# Shaping a minibinder against a DUF3846 domain

The target is a DUF3846 domain-containing protein from Eubacteriales, and the sequence used here may be a single domain of it.

Target sequence: MSKIKVLVVEPNRNPYVKEIRPTLKEEQKIVGGLIEPVDLDENGEIVLICNEKGKVNRMQPNRYVPQIEDTVFGTFFLCGGEGEDFSSLSGQQIFYFRNYFAVGNPLDIGKGRSSCR

The binder is a helical miniprotein of 73 residues.

Starting sequence: MTLALARRFVDHIENGRYRWRAHRLLKRLPDSQPSLSPEEARAFIELLRDVRAEAPPERRAAYDEFVRRVEAR

Folding the sequences together gives this model.
């Protein structure tokens, strides 16, 4: 089973690329529990994987994600979803989302809250 | 029956990877479509076989019954 490139987004930290085997064990290790995959687009090209109990377990708020109109709690990661399984992000997708979720971006929920006046 | 029940059954799959794959397989179908095509049914049964292998013993009979319903279509 080949490793795939995913983008990991931790609360208040810049995203980073990680290569993982697309297995439940490795995915659950990243999010700290059972996974909740959510397609970010109609075609399922990008999948967001978060902890399915992130809110219930009161994990740290991470990012507001407009594509799903919701705040994701705890560490999450992005991967491709163009096949029957989770797949690698492309270099362009990594570039886009790395900047999109960068700390200090106006969409960063932490910065947005602290600078909201 | 078959599509609506399939979607409800999939909601109870505990393994998020299989739940996501199953939802994606069924999501491609229009709400008006009553049943799976032979190719769709084959893919869905293969997925359910994997789900069953990981399921607790007390849930396996439910998976077997559901697979039989899918195969009958």
């Amino acid at each position: 089973m080949s490793k795939i490139k995913v983008l990991v987004v931790e609360p208040n930290r810049n995203p980073y690329v990680k290569e993982i085997r697309p297995t439940l064990k490795e995915e659950q290790k990243i999010v700290g529990g059972l996974i909740e995959p959510v397609d970010l687009d109609e075609n399922g090209e990008i999948v967001l994987i978060c902890n399915e109990k992130g809110k219930v377990n009161r994990m740290q708020p991470n990012r507001y994600v407009p594509q799903i109109e919701d705040t994701v709690f705890g560490t999450f990661f992005l991967c491709g979803g163009e096949g029957e399984d989770f797949s690698s992000l492309s270099g362009q997708q990594i570039f886009y989302f790395r900047n999109y979720f960068a700390v200090g971006n106006p969409l960063d929920i932490g910065k947005g809250r602290s600078s909201c006046r | 029956m078959t599509l609506a029940l399939a979607r409800r059954f999939v909601d109870h799959i505990e393994n998020g990877r299989y739940r996501w794959r199953a939802h994606r397989l069924l999501k491609r179908l229009p709400d008006s479509q009553p049943s799976l095509s032979p190719e769709e049914a084959r893919a869905f049964i293969e997925l359910l076989r994997d789900v069953r292998a990981e399921a607790p013993p007390e849930r396996r009979a439910a998976y077997d019954e559901f697979v039989r319903r899918v195969e009958a279509r």

The site on the target combines hydrophobic residues (Leu24, Ile35, Pro37, Val47 and Phe86) with acidic ones, including Glu27, Glu36, Asp39, Glu52, Glu84 and Asp85. All structures and binding effects described here are computed, and only experiments could confirm them.

The starting binder meets this site with its second helix. Its Arg17 lies against target Thr23, Leu24 and Phe86, forms salt bridges with Glu27 and Asp85, and hydrogen bonds to the backbone of Pro22. Binder Arg19 pairs with target Glu36 and Glu52 and bonds to the backbone of Ile35. Binder Trp20 rests on target Pro37, Val47, Gly81, Asp85 and Phe86 and hydrogen bonds to Asp39, while binder Arg24 bonds to the backbone of target Gly81.

Each binder mutant is made from, and compared with, the best design so far, called the baseline.

## The central face of helix 2

The thing to know about Gly16 to Phe with Arg24 to Ser is that the pair greatly weakens the predicted interaction. No reliable bound structure emerges, so the reasons must be inferred from the old contacts. Gly16 only grazes target Ile35 and Pro37, and a rigid ring may fit poorly there. Serine is probably too short to keep the bond to target Gly81. The baseline stays.

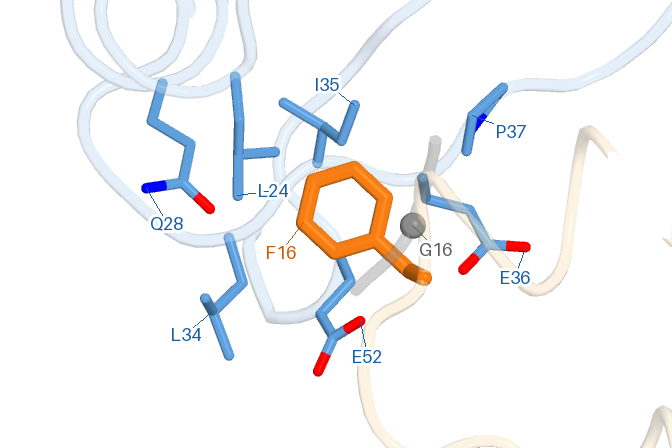
Gly16 to Phe near target Ile35, Glu36 and Pro37, with the old side chain gray, the new one orange and target residues blue. Only one of the repeated predictions is pictured each time, with dashes for its possible hydrogen bonds; a bond that most other predictions lack is treated as absent in the text.

Computed against the baseline, Arg17 to Leu, Arg19 to Lys and Arg21 to Tyr are together negative for binding. The mutant's placement is uncertain. Leucine cannot reproduce the salt bridges to target Glu27 and Asp85, and lysine may not span all the former partners of Arg19. Arg21 only brushes target Glu84, but replacing it removes another positive charge facing an acidic surface.

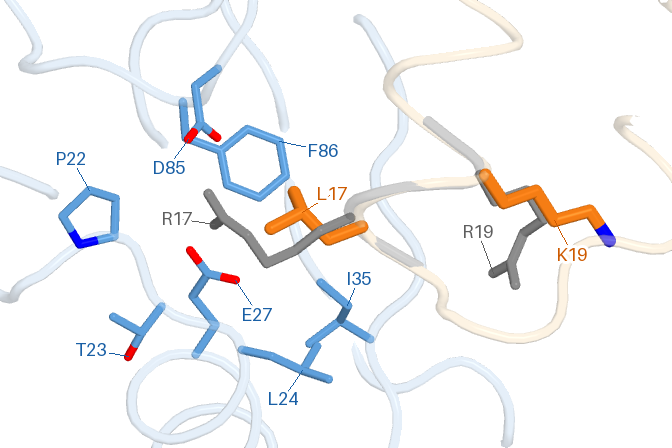
Arg17 to Leu and Arg19 to Lys, with target Leu24, Glu27, Ile35 and Asp85.

The mutant carrying Gly16 to Arg and Trp20 to Glu is predicted to bind far less strongly. It has no convincing bound arrangement. Glutamate removes the ring that covers target Pro37, Val47 and Phe86 and brings a negative charge toward Asp39 and Asp85. That is a plausible cause, although the effect of Arg16 cannot be separated from it.

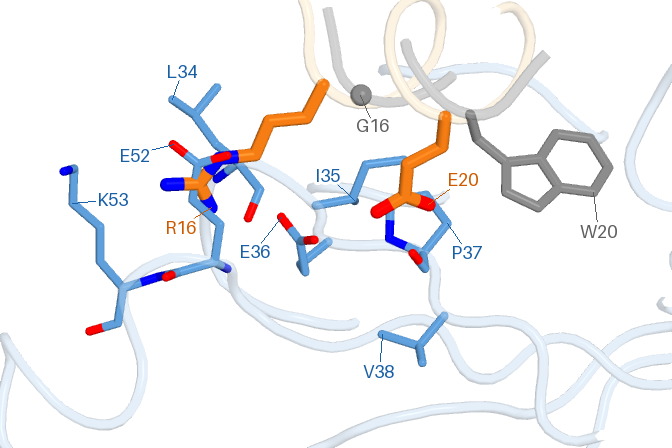
Trp20 to Glu and Gly16 to Arg, with target Ile35, Glu36, Pro37 and Glu52.

The point about Gly16 to Lys with Glu54 to Asp is that the pair strengthens the modelled interaction. Where glycine offers almost no contact, Lys16 lies along target Glu36 and forms a salt bridge with it. Asp54, on helix 3, just reaches target Leu24. Binder Arg17, Tyr18 and Arg21 gain packing on target Ile35, Leu24 and Asp85 respectively, while binder Arg19 loses its bonds to target Ile35 and Glu52. The new charge pair is the likeliest contributor, though it is not tested alone. Both mutations enter the baseline.

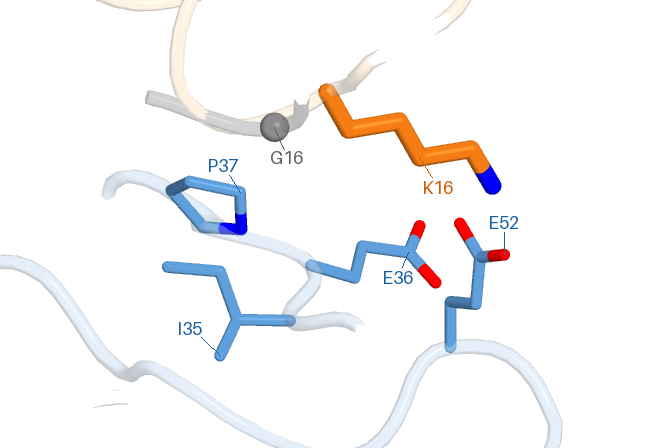
Gly16 to Lys beside target Ile35, Glu36, Pro37 and Glu52.

## The flanks at target Glu84 and Leu24

For Arg28 to His with Ala43 to Arg, the computed outcome is essentially flat for binding. His28 gives up the packing and salt bridge that arginine makes with target Glu84, while Arg43 reaches the same glutamate from helix 3. Binder Arg24 also loses a backbone bond to target Gly83. Target Glu84 changes partners with no evident gain, and neither mutation is kept.

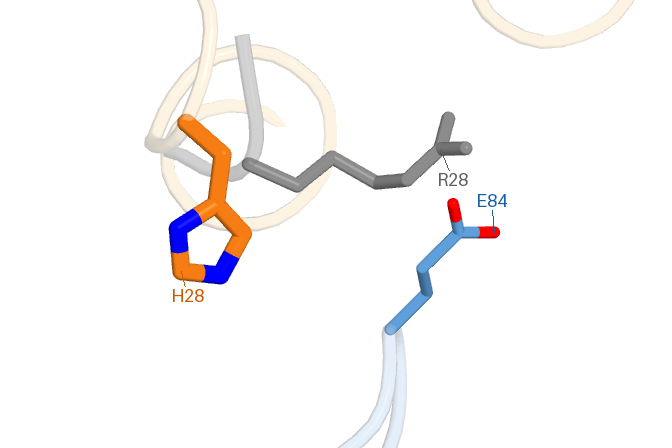
Arg28 to His near target Glu84.

The Tyr18 to Phe, Arg28 to Glu mutant is expected to bind much less strongly. It cannot be placed reliably on the target. Phenylalanine retains the ring that Tyr18 rests against target Leu24, losing only the hydroxyl, whereas Glu28 reverses the charge facing target Glu84. Repulsion is a reasonable explanation, but a role for the hydroxyl is not excluded.

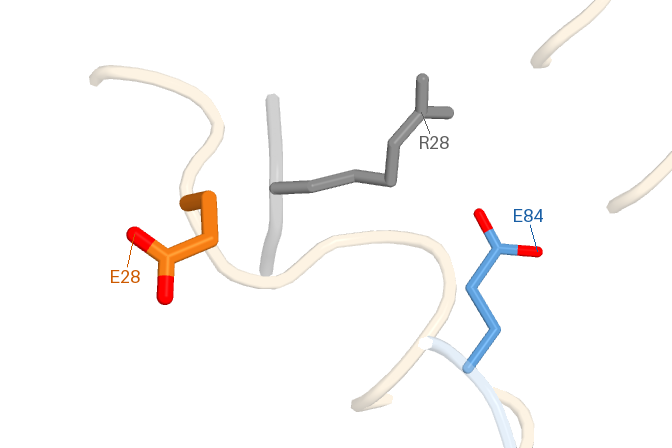
Arg28 to Glu near target Glu84.

What matters about Arg17 to Leu with Arg24 to Gln is that the pair weakens the predicted interaction. Leu17 keeps contact with target Ile35 but loses Leu24, Phe86 and the salt bridges to Glu27 and Asp85. Gln24 still touches target Glu84, but trades backbone bonds to Gly44, Gly81 and Gly83 for a hydrogen bond to Asp39. A new salt bridge from binder Lys27 to target Asp39 apparently does not make up the difference.

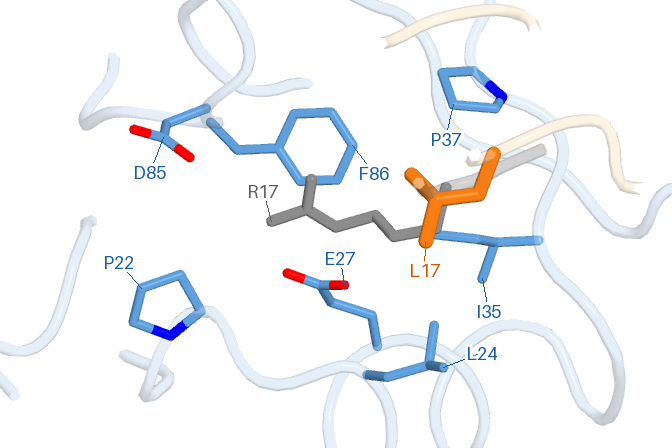
Arg17 to Leu among target Leu24, Glu27, Ile35, Asp85 and Phe86.

Computed against the baseline, Tyr18 to Arg, Arg21 to Phe and Arg28 to Tyr are strongly negative for binding. The bound geometry is unresolved. In the baseline, Arg21 and Arg28 pair with target Asp85 and Glu84, and neutral aromatic rings cannot supply those salt bridges. The charge added at position 18 replaces a ring beside hydrophobic target Leu24, where it may help little.

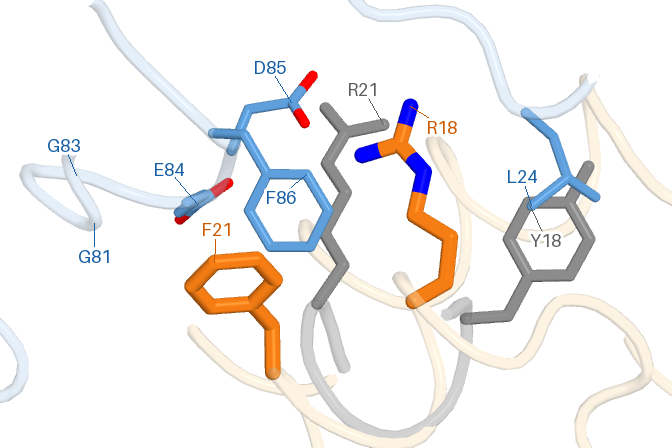
Arg21 to Phe and Tyr18 to Arg, with target Leu24, Glu84 and Asp85.

The mutant combining Arg17 to Lys, Ser32 to Gly and Phe44 to Trp is predicted to bind more strongly. Lys17 preserves the packing on target Leu24, Ile35 and Phe86 and the salt bridges to Glu27 and Asp85, and it restores the starting design's backbone bond to target Pro22. Its hydrocarbon stem and charged tip seem to suit this mixed surface. Binder Arg21 loses its hold on target Asp85. Gly32 and Trp44 make no lasting target contact but could act through the binder's fold. All three mutations are carried forward.

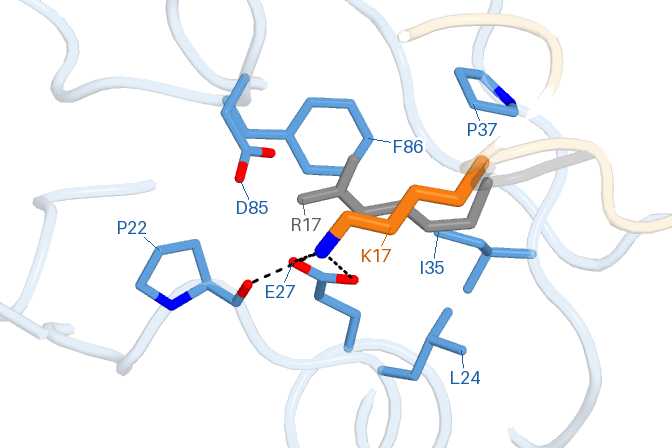
Arg17 to Lys among target Pro22, Leu24, Glu27, Asp85 and Phe86.

## Along the target's Gly81 to Phe86 loop

The thing to know about Arg24 to Ala with Leu25 to Ser is that the pair sharply weakens the modelled interaction. No dependable complex results. Alanine cannot make the side-chain hydrogen bonds that Arg24 offers to the backbone of target Gly44, Gly81 and Gly83, and serine has less surface than leucine to lay against target Glu84. Together they probably loosen the grip on this loop.

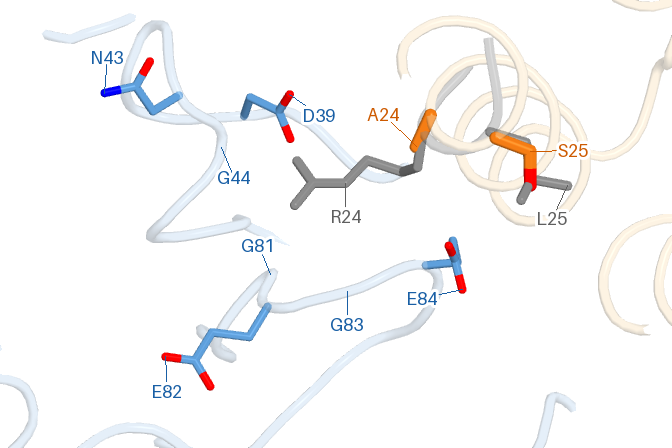
Arg24 to Ala and Leu25 to Ser, with target Gly44, Gly81, Gly83 and Glu84.

For Trp20 to Tyr, Lys27 to Ala and Arg28 to Met, the computed outcome is heavily negative for binding. The mutant has no well-defined position on the target. Tyrosine is aromatic, but it may not both cover target Pro37, Val47 and Phe86 and bond to Asp39 as tryptophan does. The other mutations remove positive charges near target Glu42 and Glu84, so the loss may be shared.

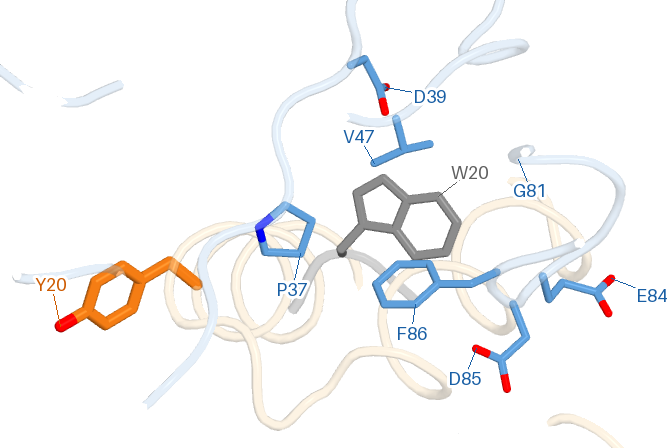
Trp20 to Tyr among target Pro37, Asp39, Val47 and Phe86.

The His12 to Phe, Arg28 to His mutant is expected to bind about as strongly as the baseline. Position 12, on helix 1, has no steady target contact with either side chain. His28 again loses target Glu84, this time with no replacement partner, which suggests that the salt bridge from position 28 is dispensable. The baseline is unchanged.

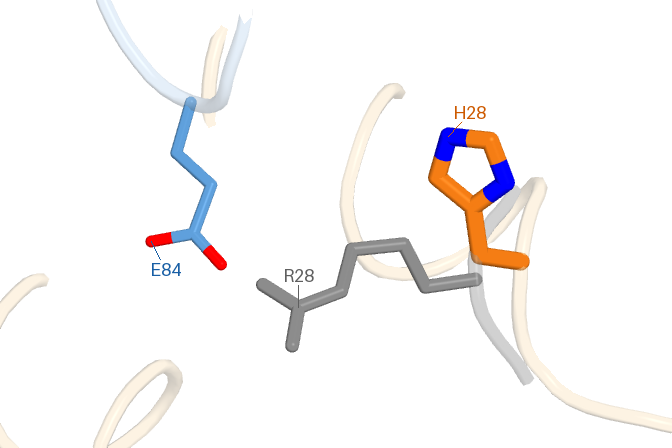
Arg28 to His beside target Glu84.

## Helix 2 and the neighbouring helix 1

The point about Lys16 to Tyr, Tyr18 to Val and Arg24 to Thr is that they greatly weaken the predicted interaction. The new contacts cannot be assigned with confidence. Baseline Lys16 now pairs with both Glu36 and Glu52 of the target, which neutral tyrosine cannot do. Valine and threonine are shorter than the residues reaching target Leu24 and Gly81, and their branched side chains are also less favorable in a helix.

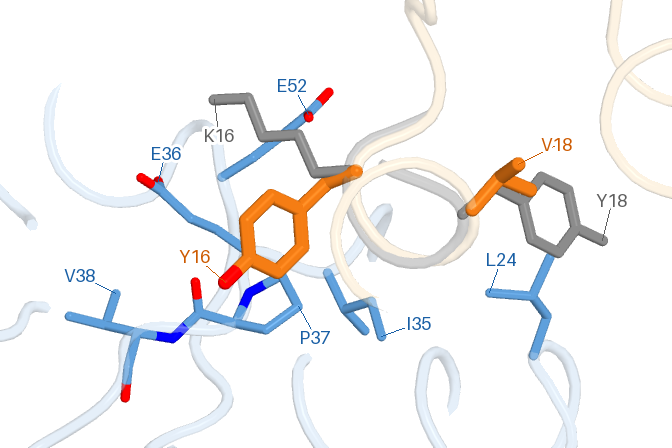
Lys16 to Tyr and Tyr18 to Val, with target Leu24, Glu36 and Glu52.

Computed against the baseline, Phe9 to Ile with His12 to Phe is positive for binding. Neither position holds the target before or after, so direct contacts do not explain the gain. Elsewhere, binder Arg21 regains its salt bridge to target Asp85, and binder Asp54 settles against target Leu24 as binder Tyr18 withdraws. Binder Trp20 and Arg24 lose contacts with target Gly81 and Gly44 respectively. Altered packing between the binder's helices may be responsible. Both mutations join the baseline.

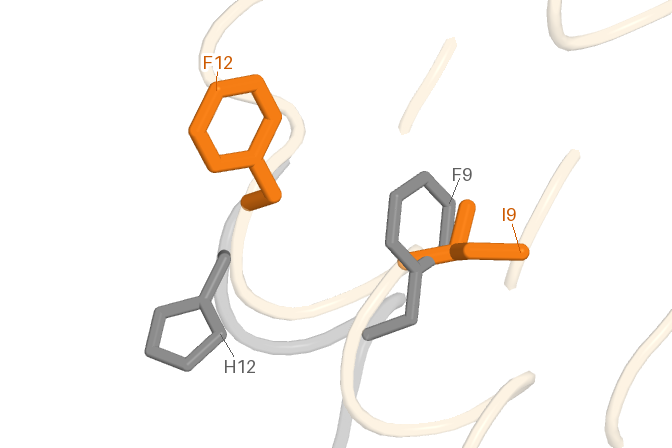
Phe9 to Ile and His12 to Phe, with no target residue close enough to draw.

The Leu25 to Phe, Arg28 to Asp mutant is predicted to bind far less strongly. No trustworthy bound structure is found. Both original residues contact target Glu84, where phenylalanine adds bulk and aspartate adds a like charge. Given the earlier histidine and glutamate mutants, an acid at position 28 looks more costly than simply losing the salt bridge.

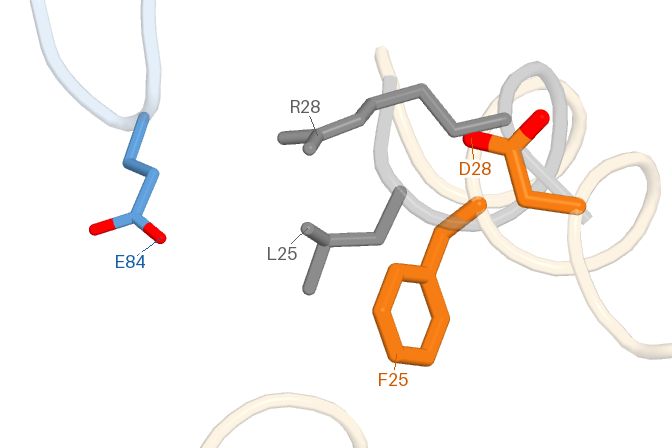
Arg28 to Asp and Leu25 to Phe near target Glu84.

What matters about Lys16 to Pro, Lys17 to Pro and Tyr18 to Asp is that they severely weaken the modelled interaction. The binder's placement becomes uncertain. The lysines that pair with target Glu36, Glu52 and Glu27 are gone, and aspartate adds negative charge near an acidic site. Consecutive prolines may also distort the start of helix 2.

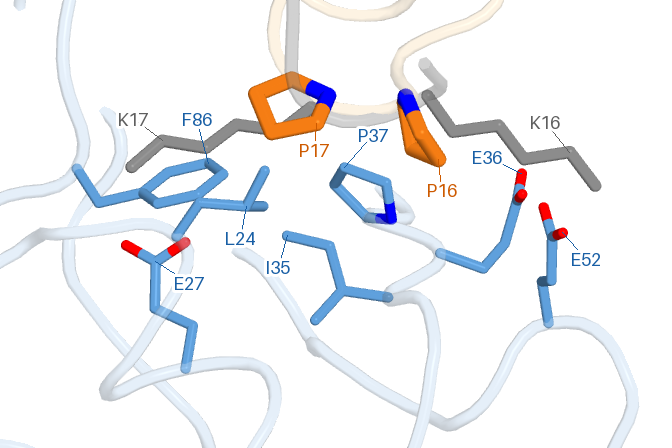
Lys16 to Pro and Lys17 to Pro, with target Glu27, Glu36, Glu52 and Phe86.

For Lys17 to Pro with Arg24 to Gly, the computed outcome is strongly negative for binding. Again there is no credible complex. Proline cannot reach target Glu27 and Pro22 as lysine does, and glycine has no side chain to bond to target Gly81 and Gly83. Both can also destabilize a helix, so shape may suffer along with contacts.

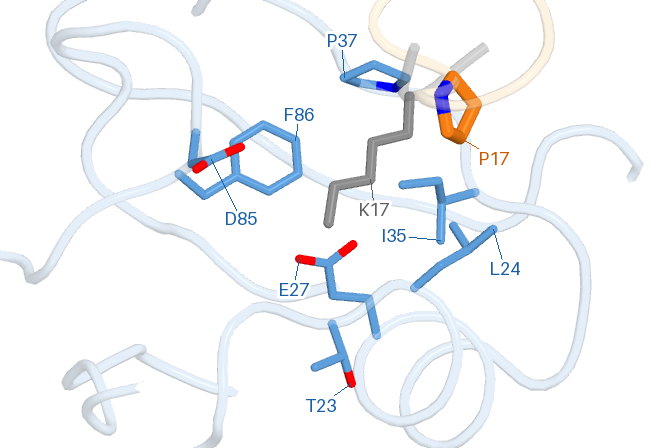
Lys17 to Pro among target Leu24, Glu27, Ile35 and Phe86.

## Helices 2 and 3 around target Glu84

The Ala43 to Arg, Glu46 to Arg mutant is expected to bind more strongly. Neither original residue has a steady target contact, but both arginines form salt bridges with target Glu84, and Arg43 also lies against it. Binder Leu25 and Arg28 release that glutamate, while binder Trp20 recovers its contact with target Gly81. Arg43 brings no gain in the earlier mutant with His28, so the charge reversal at position 46 may matter, although the backgrounds differ. Both mutations are retained.

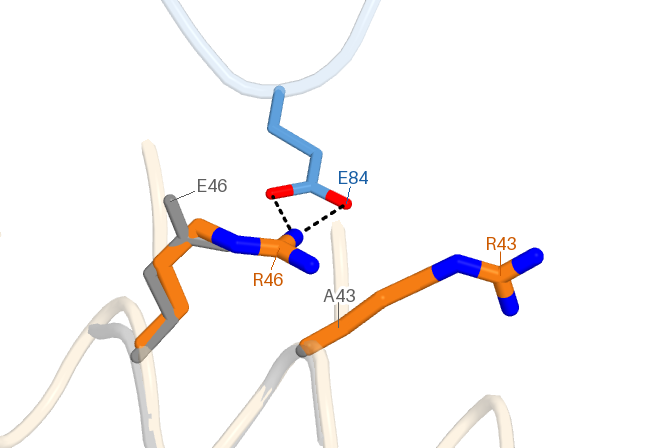
Ala43 to Arg and Glu46 to Arg beside target Glu84.

The thing to know about Arg24 to Met with Arg28 to Pro is that the pair greatly weakens the predicted interaction. The mutant cannot be positioned reliably. Methionine is long but cannot donate the hydrogen bond to target Gly81. Arg28 no longer has a lasting target contact, so any harm from proline probably comes through disruption of helix 2. The baseline stands.

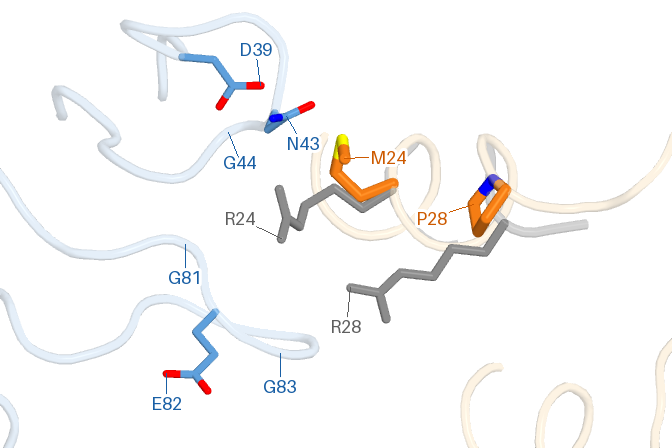
Arg24 to Met and Arg28 to Pro, with target Asp39, Gly44, Gly81 and Gly83.

## The whole interface

The best design is the baseline established by Ala43 to Arg and Glu46 to Arg. It also carries Phe9 to Ile, His12 to Phe, Gly16 to Lys, Arg17 to Lys, Ser32 to Gly, Phe44 to Trp and Glu54 to Asp. Its predicted binding is far better than that of the starting design, and its interface is modelled with confidence.

Final sequence: MTLALARRIVDFIENKKYRWRAHRLLKRLPDGQPSLSPEEARRWIRLLRDVRADAPPERRAAYDEFVRRVEAR

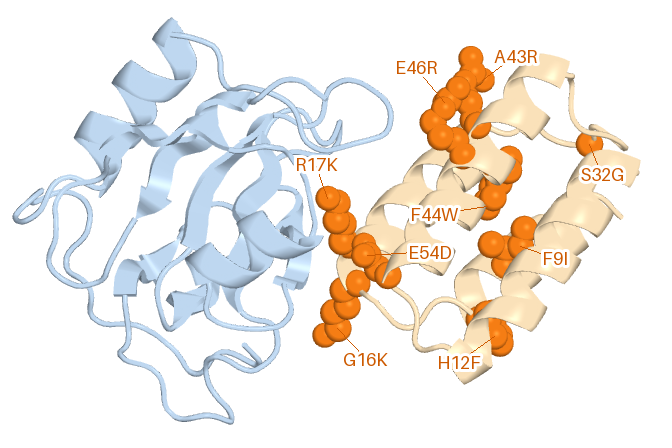
The final complex, with the target pale blue, the binder pale orange and side chains that differ from the start as orange spheres.

The predictions favor a large aromatic anchor surrounded by long, positively charged side chains. Binder Trp20 covers target Pro37, Val47 and Phe86 while bonding to Asp39. Binder Lys16 pairs with target Glu36 and Glu52, and binder Lys17 crosses hydrophobic surface to meet target Glu27 and Asp85. Along the target's acidic loop, binder Arg21 engages target Asp85, binder Arg24 bonds to the backbone of target Gly81, and binder Arg43 and Arg46 share target Glu84. Changes away from the interface, as in helix 1, can also help.

The predictions disfavor mutants that replace Trp20 or Arg24, remove the positive charge at position 16 or 17, or put acids or prolines into the binding helix. Every mutant that replaces Tyr18 also fares poorly, despite its modest contacts. Because the mutations always come in groups, these preferences are inferences from recurring patterns, and none is established for a single residue alone.